# Mutating an Antibody Interface on a YjbR-Family Protein

The target was an MmcQ/YjbR family DNA-binding protein from unclassified Leucobacter, possibly one domain of a longer chain. The binder was an antibody Fv, a heavy variable domain (H:) paired with a light one (L:).

Target sequence: MTANTLRELITIPWLDELVVKLPGAVTFVKPEWDAYILAVGTKQFARLGEDGEGVPSITLKGDPHENEALRQAYPEVVPGYYSHKVHWNTIRFVPDATIPEERVRELIEHAYEIVFGSLSKKLQAELSRDSAT

Starting design: VH: EVQLVESGGSVVQPGRALRLSCAASGITISNALNYWVRQAPGKGLEWLGVIVGRGSRTYYADSVKGRFTISRDNSKNTLYLQMNSLRIEDTAVYYCAKLEFVELLDDDLEEVWGQGTTVTVSS VL: QSVLTQPRSVSGSPGQSVTISCTGTSSDFGDDTLISWYQQHPGKAPKFMIYDTSKRASGVPDRFSGSKSGNTASLIISGLQAEDEADYYCSSARSLISAVFGGGTQLTVL

The two are predicted to dock like this:
Amino acid sequence: MTANTLRELITIPWLDELVVKLPGAVTFVKPEWDAYILAVGTKQFARLGEDGEGVPSITLKGDPHENEALRQAYPEVVPGYYSHKVHWNTIRFVPDATIPEERVRELIEHAYEIVFGSLSKKLQAELSRDSAT
Amino acid sequence: EVQLVESGGSVVQPGRALRLSCAASGITISNALNYWVRQAPGKGLEWLGVIVGRGSRTYYADSVKGRFTISRDNSKNTLYLQMNSLRIEDTAVYYCAKLEFVELLDDDLEEVWGQGTTVTVSS
Amino acid sequence: QSVLTQPRSVSGSPGQSVTISCTGTSSDFGDDTLISWYQQHPGKAPKFMIYDTSKRASGVPDRFSGSKSGNTASLIISGLQAEDEADYYCSSARSLISAVFGGGTQLTVL
């Protein structure tokens, strides 16, 4: 066992570094849920928190077909814990998880692309031109 | 339990600078969506700008872009509005607000507002 | 950036229904736009009342409702009460990083 666990690798600072590269993406805390939320426009695309059993996890927007394929490939990937499970997967940060960190990063970026792509073309253009001052 | 309290409003001459504070209690403002709104006497509400995330990215309304700067100090749980080159039309009550999602995986939002602090720009 | 248009004032008698309108451009009222309503009593901060066009914020009586048709959003207050006398503002936000307010409507209860 030479690799770090998902729990050790997928952290709030790690997410912040990823999100800063995503046009218009924002992150914030929801203390009542002990959750770290990732959003673009007015819509959420990911949440770092715990599943219903208290297991650290990340929940991600995804395509229903691709979501199902991931669940077949990785036991730690389950239907999103909350409602609308077809469009959301939860990746549980269990000690024996095999999904690579790089794959998780790609899935977060894809969740962003799904939600960003659902926004109007005008809003997409506005968010692509935004910059911090 | 959750409160936002603005301070630092005063009477200043045109061209001067002023810094407003928004102290939060019962919540942590780091990693939050915080924005400023103002209301001129007898007028409506005007959104001024927002600070988001741990990276403290900021976005501004055109009316104040280049003159106003939003920042925060996580160790003091305090949001700031730095106002430079003040004009008579900047006279207003200034409010800070925090924006939160209502439900997980639901895109509904709610807001918590402070009580306001008054800035008067006059010669 | 445009200001949303609201009537300057509206009045009604106790028990009646009143509607406050908020008109913008198609940019202000797109499909992914957050439309909110605020109540402000004299000397007080605005109170968040309606979000996402028609949903009531916590603690808001069910006699307050909201809707949208085309480029006009509406706040409907049924069963009007004396305490409803206040200023009402709409807002429109296309994203979490920008917003615009209406000019406000003074509601008088006669």

Residues were numbered sequentially along each chain, not by an antibody scheme. Binder residues carry H: or L:, and target residues are called such. Nothing here was measured in a laboratory: the structures were computed, and each effect was called from how a structure prediction model scored the interface.

In the starting model, the heavy chain covered most of the site. The long third loop (CDR-H3) lay across target strands, with H:F101 against target F28, I37, A39 and Q44, and H:L104 and H:L105 near target W33, Y82 and W88. H:E100 formed a salt bridge with target K30. In CDR-H1, H:N31 paired backbone to backbone with target V29, and H:L33 touched target F28. In CDR-H2, H:R54 formed a salt bridge with target D16. The light chain sat at the other side, where L:R94 formed a salt bridge with target E126 and L:L96 lay against target T42.

Each mutant below was built on the best design so far and compared with it.

## 1. Positions H:58 and L:95

This mutant combined T to N at position H:58 (CDR-H2) with S to L at position L:95 (CDR-L3). H:T58 had only grazed target T133, while L:S95 had rested on target G41.

Predicted affinity was essentially unchanged, and neither mutation was carried forward. H:N58 found no lasting partner, but L:L95 reached target L119 and L123, a nonpolar match. The pose also shifted: H:N31 lost its contacts with target V29, and H:R57 lost a hydrogen bond to the backbone of target A25. Those losses may have offset the new leucine contacts.

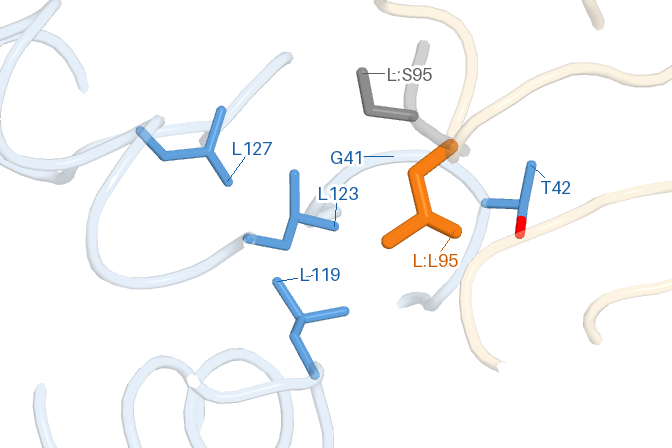
Close-up of S to L at position L:95, with the old side chain gray, the new one orange, and target G41, T42, L119, L123 and L127 blue. Each close-up shows one of several predicted models, with close polar atoms joined by dashes; a bond that most other predictions lack is treated as absent in the text.

## 2. Position L:95

Here S to N at position L:95 stood alone. The serine it replaced had rested on target G41.

By the model, this mutant was less likely to bind, so the best design so far stayed in place. The asparagine could not be placed reliably, so its contacts could not be read. Size alone is a poor explanation, since the similarly sized leucine had been tolerated here in company with H:N58. The cause stayed open.

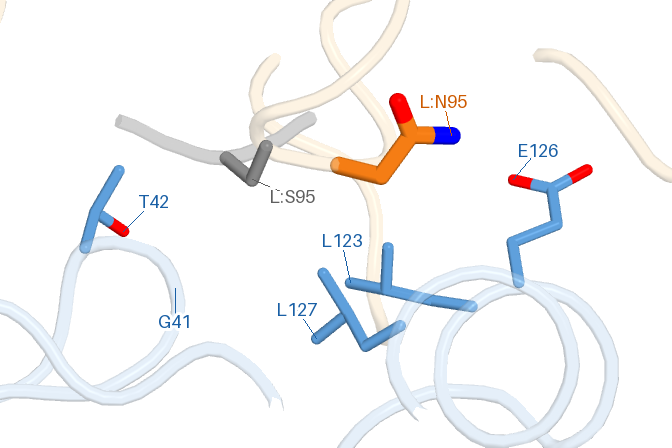
Close-up of S to N at position L:95, with target G41, T42, L123, E126 and L127.

## 3. Positions H:33 and H:107

Two heavy-chain mutations came together: L to V at position H:33 (CDR-H1) and D to G at position H:107 (CDR-H3). H:L33 had touched target F28. H:D107 had lain along target K43, its side chain hydrogen-bonded to the backbone of target Q44.

The predicted effect was neutral, and the mutations were set aside. H:V33 still touched target F28, as might be expected of another nonpolar side chain. H:G107 held no steady contact, and neighboring H:D106 lost its own backbone hydrogen bond to target Q44. New contacts from H:L105 to target Q44 and from L:L96 to target F28 may have made up the difference.

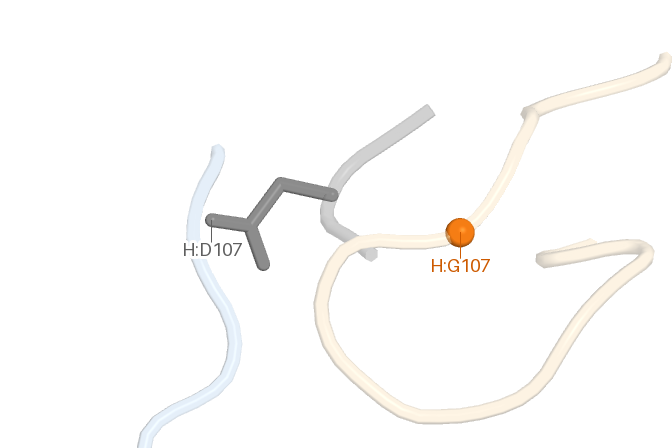
Close-up of D to G at position H:107, with the old binder laid onto the new pose and no target residue close enough to be drawn.

## 4. Positions H:33 and H:111

L to V at position H:33 returned, now with E to D at position H:111 (CDR-H3). H:L33 had touched target F28, and H:E111 had no steady target contact.

The modelled interaction held level, and the best design so far did not change. H:V33 again met target F28, and H:D111 remained without a partner. Both swaps were conservative, one keeping a nonpolar side chain and the other a negative charge, which probably explains the small effect.

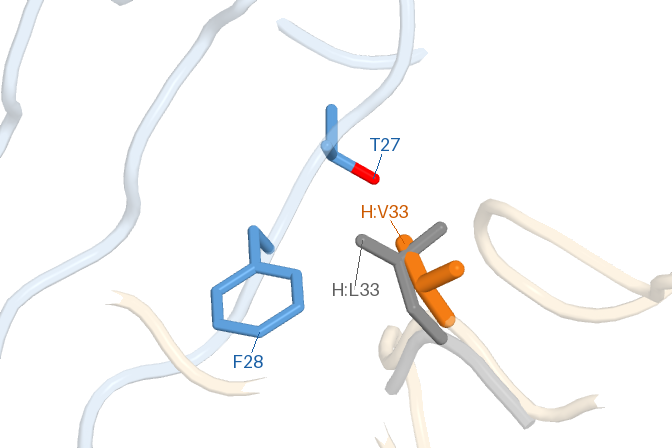
Close-up of L to V at position H:33, with target T27 and F28.

## 5. Positions H:59 and H:101

This mutant carried Y to I at position H:59 (CDR-H2) and F to L at position H:101 (CDR-H3). H:Y59 had only just reached target D130. H:F101 was far more buried, lying against target F28, I37, A39 and Q44, with its backbone hydrogen-bonded to target K30.

Predicted binding was much weaker, and both mutations were dropped. Neither new side chain could be placed with confidence. The loss of the aromatic ring at H:101, which had faced aromatic and nonpolar target residues, is the likelier culprit, but this pair could not prove it.

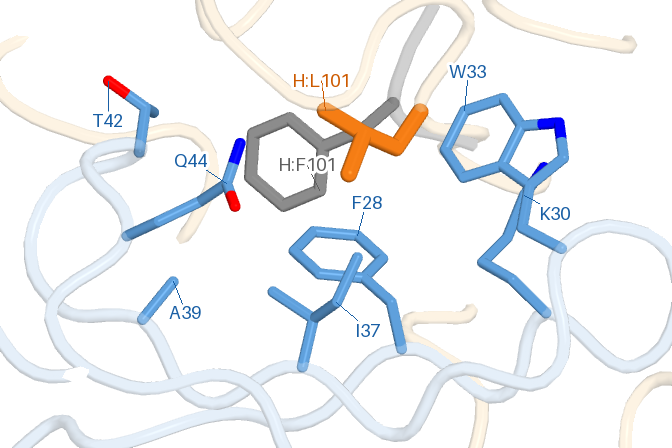
Close-up of F to L at position H:101, with target F28, K30, W33, I37, A39, T42 and Q44.

## 6. Positions H:33 and L:34

L to M at position H:33 was joined by L to R at position L:34 (CDR-L1). The first leucine had touched target F28, the second target T42.

The model saw no real difference in binding, so neither mutation was carried forward. H:M33 came only weakly near target V26, and L:R34 only weakly near target T42. Both contacts thinned without a predicted cost, which suggests that neither leucine was essential in that pose.

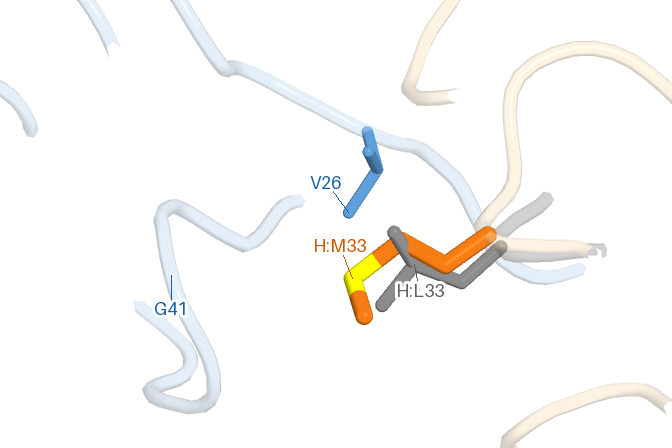
Close-up of L to M at position H:33, with the old binder laid onto the new pose, and target V26 and G41.

## 7. Positions H:54 and L:94

R to D at position H:54 (CDR-H2) was paired with R to K at position L:94 (CDR-L3). H:R54 had touched target I12 and D16, forming a salt bridge with D16. L:R94 had formed one with target E126.

Predicted affinity fell, and the best design so far stood. Neither new residue was placed with confidence. Aspartate at H:54 would set a negative charge toward negative target D16, whereas lysine at L:94 kept its positive charge. The reversal at H:54 is therefore the likelier problem, though the two were never separated.

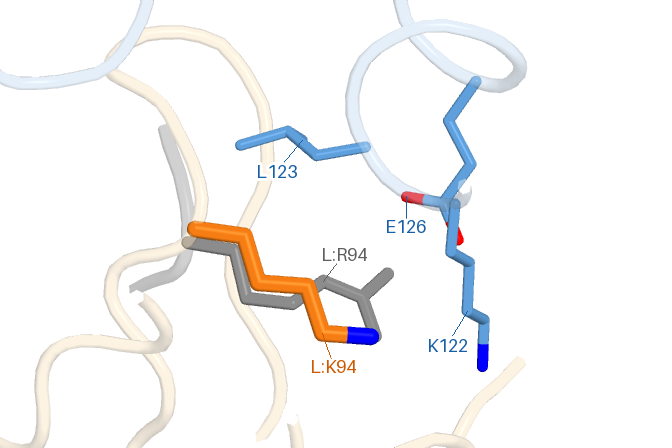
Close-up of R to K at position L:94, with target K122, L123 and E126.

## 8. Positions H:55 and H:105

G to R at position H:55 (CDR-H2) came with L to E at position H:105 (CDR-H3). H:G55 had no steady target contact, while H:L105 had lain against target Y82 and W88.

The predicted effect was positive. This mutant became the best design so far, and both mutations were carried forward. H:R55 now lay against target D16 and formed a salt bridge with target E17, a good charge match for an acidic patch. H:E105 moved to target S83, and H:L104 gained a backbone hydrogen bond to target Q44. How much each mutation contributed cannot be told.

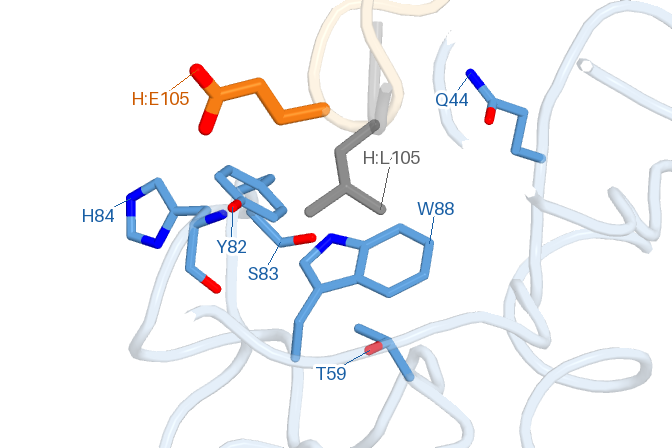
Close-up of L to E at position H:105, with target Q44, T59, Y82, S83, H84 and W88.

## 9. Positions H:104 and L:96

On the new background, L to H at position H:104 (CDR-H3) was combined with L to I at position L:96 (CDR-L3). H:L104 had touched target W33 and R47, with its backbone bonded to target Q44. L:L96 had met target F28 and T42 and paired by backbone with target G41.

Predicted binding stayed where it was, as did the best design so far. H:H104 kept its neighbors and added target Y82 and a backbone hydrogen bond to target R47. L:I96 exchanged target F28 for V26 and kept the pairing with G41. Since most contacts survived, a flat result seems reasonable.

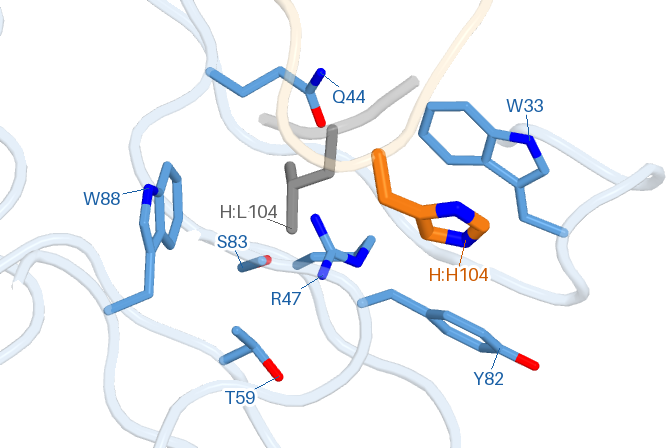
Close-up of L to H at position H:104, with target W33, Q44, R47, T59, Y82, S83 and W88.

## 10. Positions H:101 and H:107

F to L at position H:101 and D to G at position H:107, each seen earlier in other company, were now joined. H:F101 had touched target F28, I37, A39, T42 and Q44, with a backbone hydrogen bond to K30. H:D107 had met target K43 and the backbone of Q44.

The modelled interaction got weaker, and neither mutation was kept. H:L101 still reached target F28, W33 and I37 and held the bond to K30, but lost A39, T42 and Q44. H:G107 paired by backbone with target Q44. The pose shifted, and H:V52 left target V26. Leucine's lack of an aromatic ring is again the likelier reason, because H:G107 had earlier appeared without a predicted loss, albeit on another background.

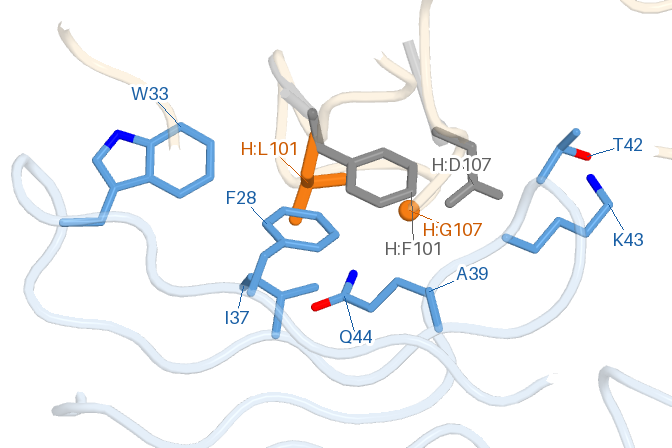
Close-up of F to L at position H:101 and D to G at position H:107, with target F28, W33, I37, A39, T42, K43 and Q44.

## 11. Positions H:28 and L:27

T to S at position H:28 (CDR-H1) accompanied S to N at position L:27 (CDR-L1). H:T28 had touched target P31, and L:S27 had touched target K122.

By the model, this mutant was about as likely to bind as its parent, which remained the best design so far. H:S28 scarcely reached target P31, and L:N27 held nothing steadily. These were swaps among small or uncharged polar side chains, and the contacts they thinned probably carried little weight.

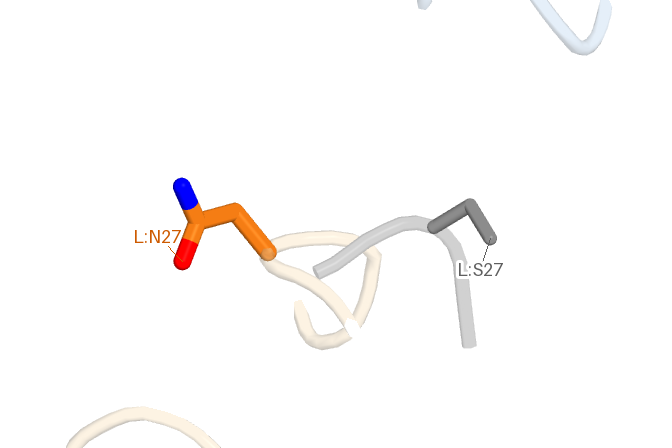
Close-up of S to N at position L:27, with the old binder laid onto the new pose and no target residue close enough to be drawn.

## 12. Positions H:104 and L:95

L to Q at position H:104 was tried with S to K at position L:95. H:L104 had touched target W33 and R47 and held a backbone bond to Q44; L:S95 had rested on target G41.

Predicted affinity neither rose nor fell appreciably, and the mutations were left behind. L:K95 gained salt bridges with target E126 and D130, as its positive charge would allow, and touched L127. H:Q104 kept target W33, met Y82, and moved its backbone bond to R47. The contacts alone do not explain why the new salt bridges brought no predicted gain.

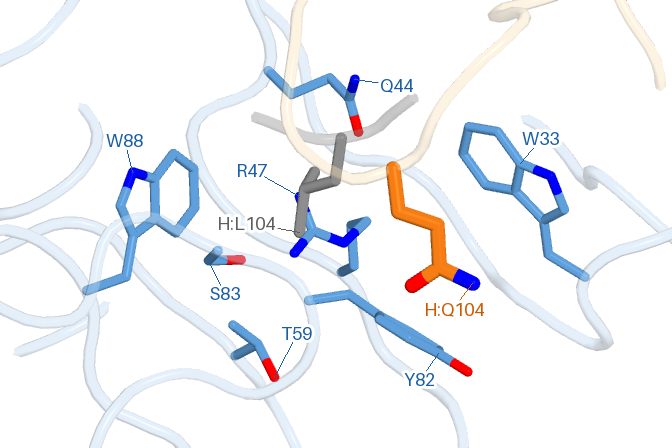
Close-up of L to Q at position H:104, with target W33, Q44, R47, T59, Y82, S83 and W88.

## 13. Positions L:95 and L:97

Two CDR-L3 mutations came together: S to A at position L:95 and I to F at position L:97. L:S95 had rested on target G41, and L:I97 had only skimmed target V26.

The predicted effect was negative, so the best design so far was unchanged. Locally there were gains: L:A95 touched target L123, and L:F97 touched L123 and L127. Yet the pose shifted, and H:N31 lost both its backbone pairing and its contact with target V29. The larger phenylalanine may have forced that shift, but the pair leaves this unproven.

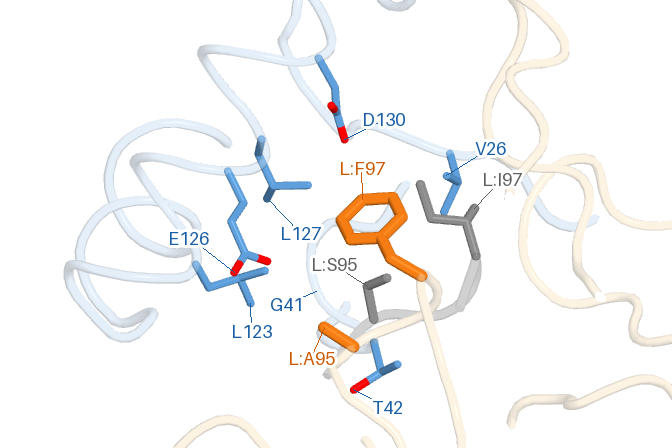
Close-up of S to A at position L:95 and I to F at position L:97, with target V26, G41, T42, L123, E126, L127 and D130.

## 14. Position H:33

L to P at position H:33 was made alone. The leucine had touched target F28.

Predicted affinity rose, and the proline was carried forward into a new best design so far. As a single mutation, it can take the credit. H:P33, still nonpolar, kept target F28. Around it, H:A32 also met F28, and H:R54 touched target D16 and Y36, while H:T28 lost P31 and H:L104 lost its backbone bond to Q44. The gain may thus have come through the neighbors more than through the proline's own contact.

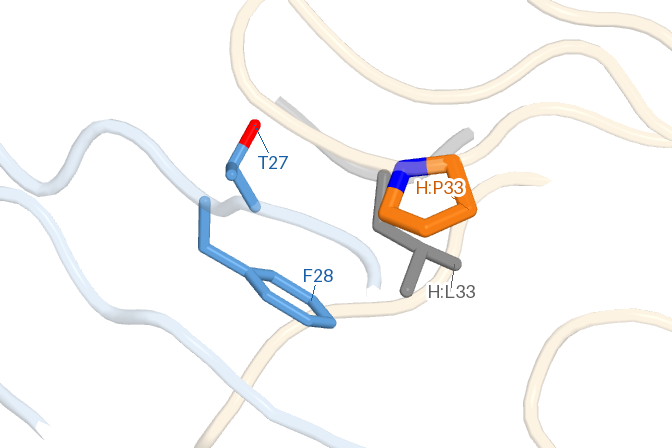
Close-up of L to P at position H:33, with target T27 and F28.

## 15. Positions H:31 and H:110

N to G at position H:31 (CDR-H1) was paired with E to M at position H:110 (CDR-H3). H:N31 had paired by backbone with target V29 and lain against it; H:E110 had no steady contact.

The model predicted stronger binding, and both mutations were carried forward. H:G31 kept the backbone pairing, which needs no side chain, and H:M110 came just within reach of target E32. The pose shifted: H:I27 gained target P31 and E32, while H:V52 lost V26. Removing the asparagine side chain may have allowed a closer fit, but the two mutations were not separated.

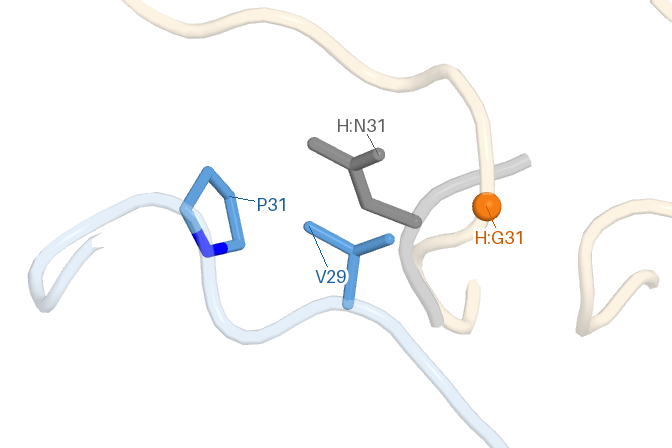
Close-up of N to G at position H:31, with target V29 and P31.

## The best design overall

The last mutant was the best of all, with predicted binding far stronger than the start. It carried H:G31, H:P33, H:R55, H:E105 and H:M110.

Final design: VH: EVQLVESGGSVVQPGRALRLSCAASGITISGAPNYWVRQAPGKGLEWLGVIVGRRSRTYYADSVKGRFTISRDNSKNTLYLQMNSLRIEDTAVYYCAKLEFVELEDDDLMEVWGQGTTVTVSS VL: QSVLTQPRSVSGSPGQSVTISCTGTSSDFGDDTLISWYQQHPGKAPKFMIYDTSKRASGVPDRFSGSKSGNTASLIISGLQAEDEADYYCSSARSLISAVFGGGTQLTVL

Its modelled interface was only moderately confident. H:R55 no longer showed a steady target contact there, so its earlier salt bridge should be read with caution.

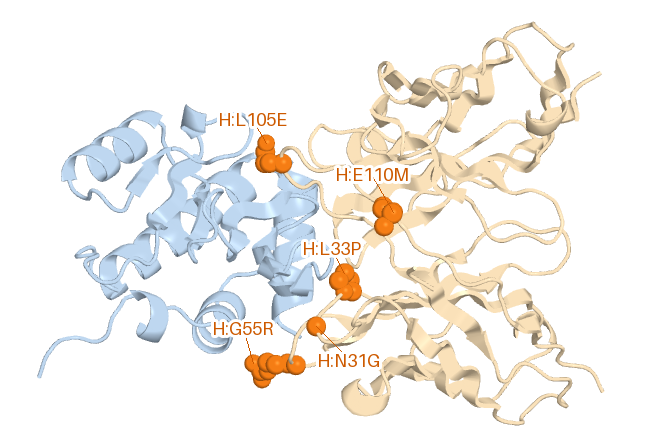
The whole final complex, with the target pale blue, the binder pale orange, and the side chains that differ from the start shown as orange spheres.

## What this target wants from a binder

The predictions favored a heavy chain that did most of the work. At H:33, they favored a nonpolar residue near target F28: valine and methionine made no difference in company, and proline alone helped. At H:31, glycine sufficed for the backbone pairing with target V29, though its benefit was seen only alongside H:M110.

Charge mattered at the edges. Arginine at H:54 suited target D16, and aspartate there was best avoided, with the doubt that L:K94 came along. Arginine at H:55 was favored only together with H:E105. In CDR-H3, the final model set acidic H:E100, H:E103 and H:D107 against basic target K30, K43 and R47.

At H:101, phenylalanine was the safer choice: both leucine mutants were predicted weaker, each with a partner mutation. The final model, however, leaned on H:V102 and H:L104 instead. H:104 itself tolerated histidine and glutamine.

On the light chain, L:R94 kept its salt bridge with target E126, and L:96 accepted leucine or isoleucine. L:95 was harder to read: leucine and lysine passed in company, asparagine alone did not, and alanine failed beside L:F97. The predictions advised against asparagine there, and suggested caution with bulk at L:97.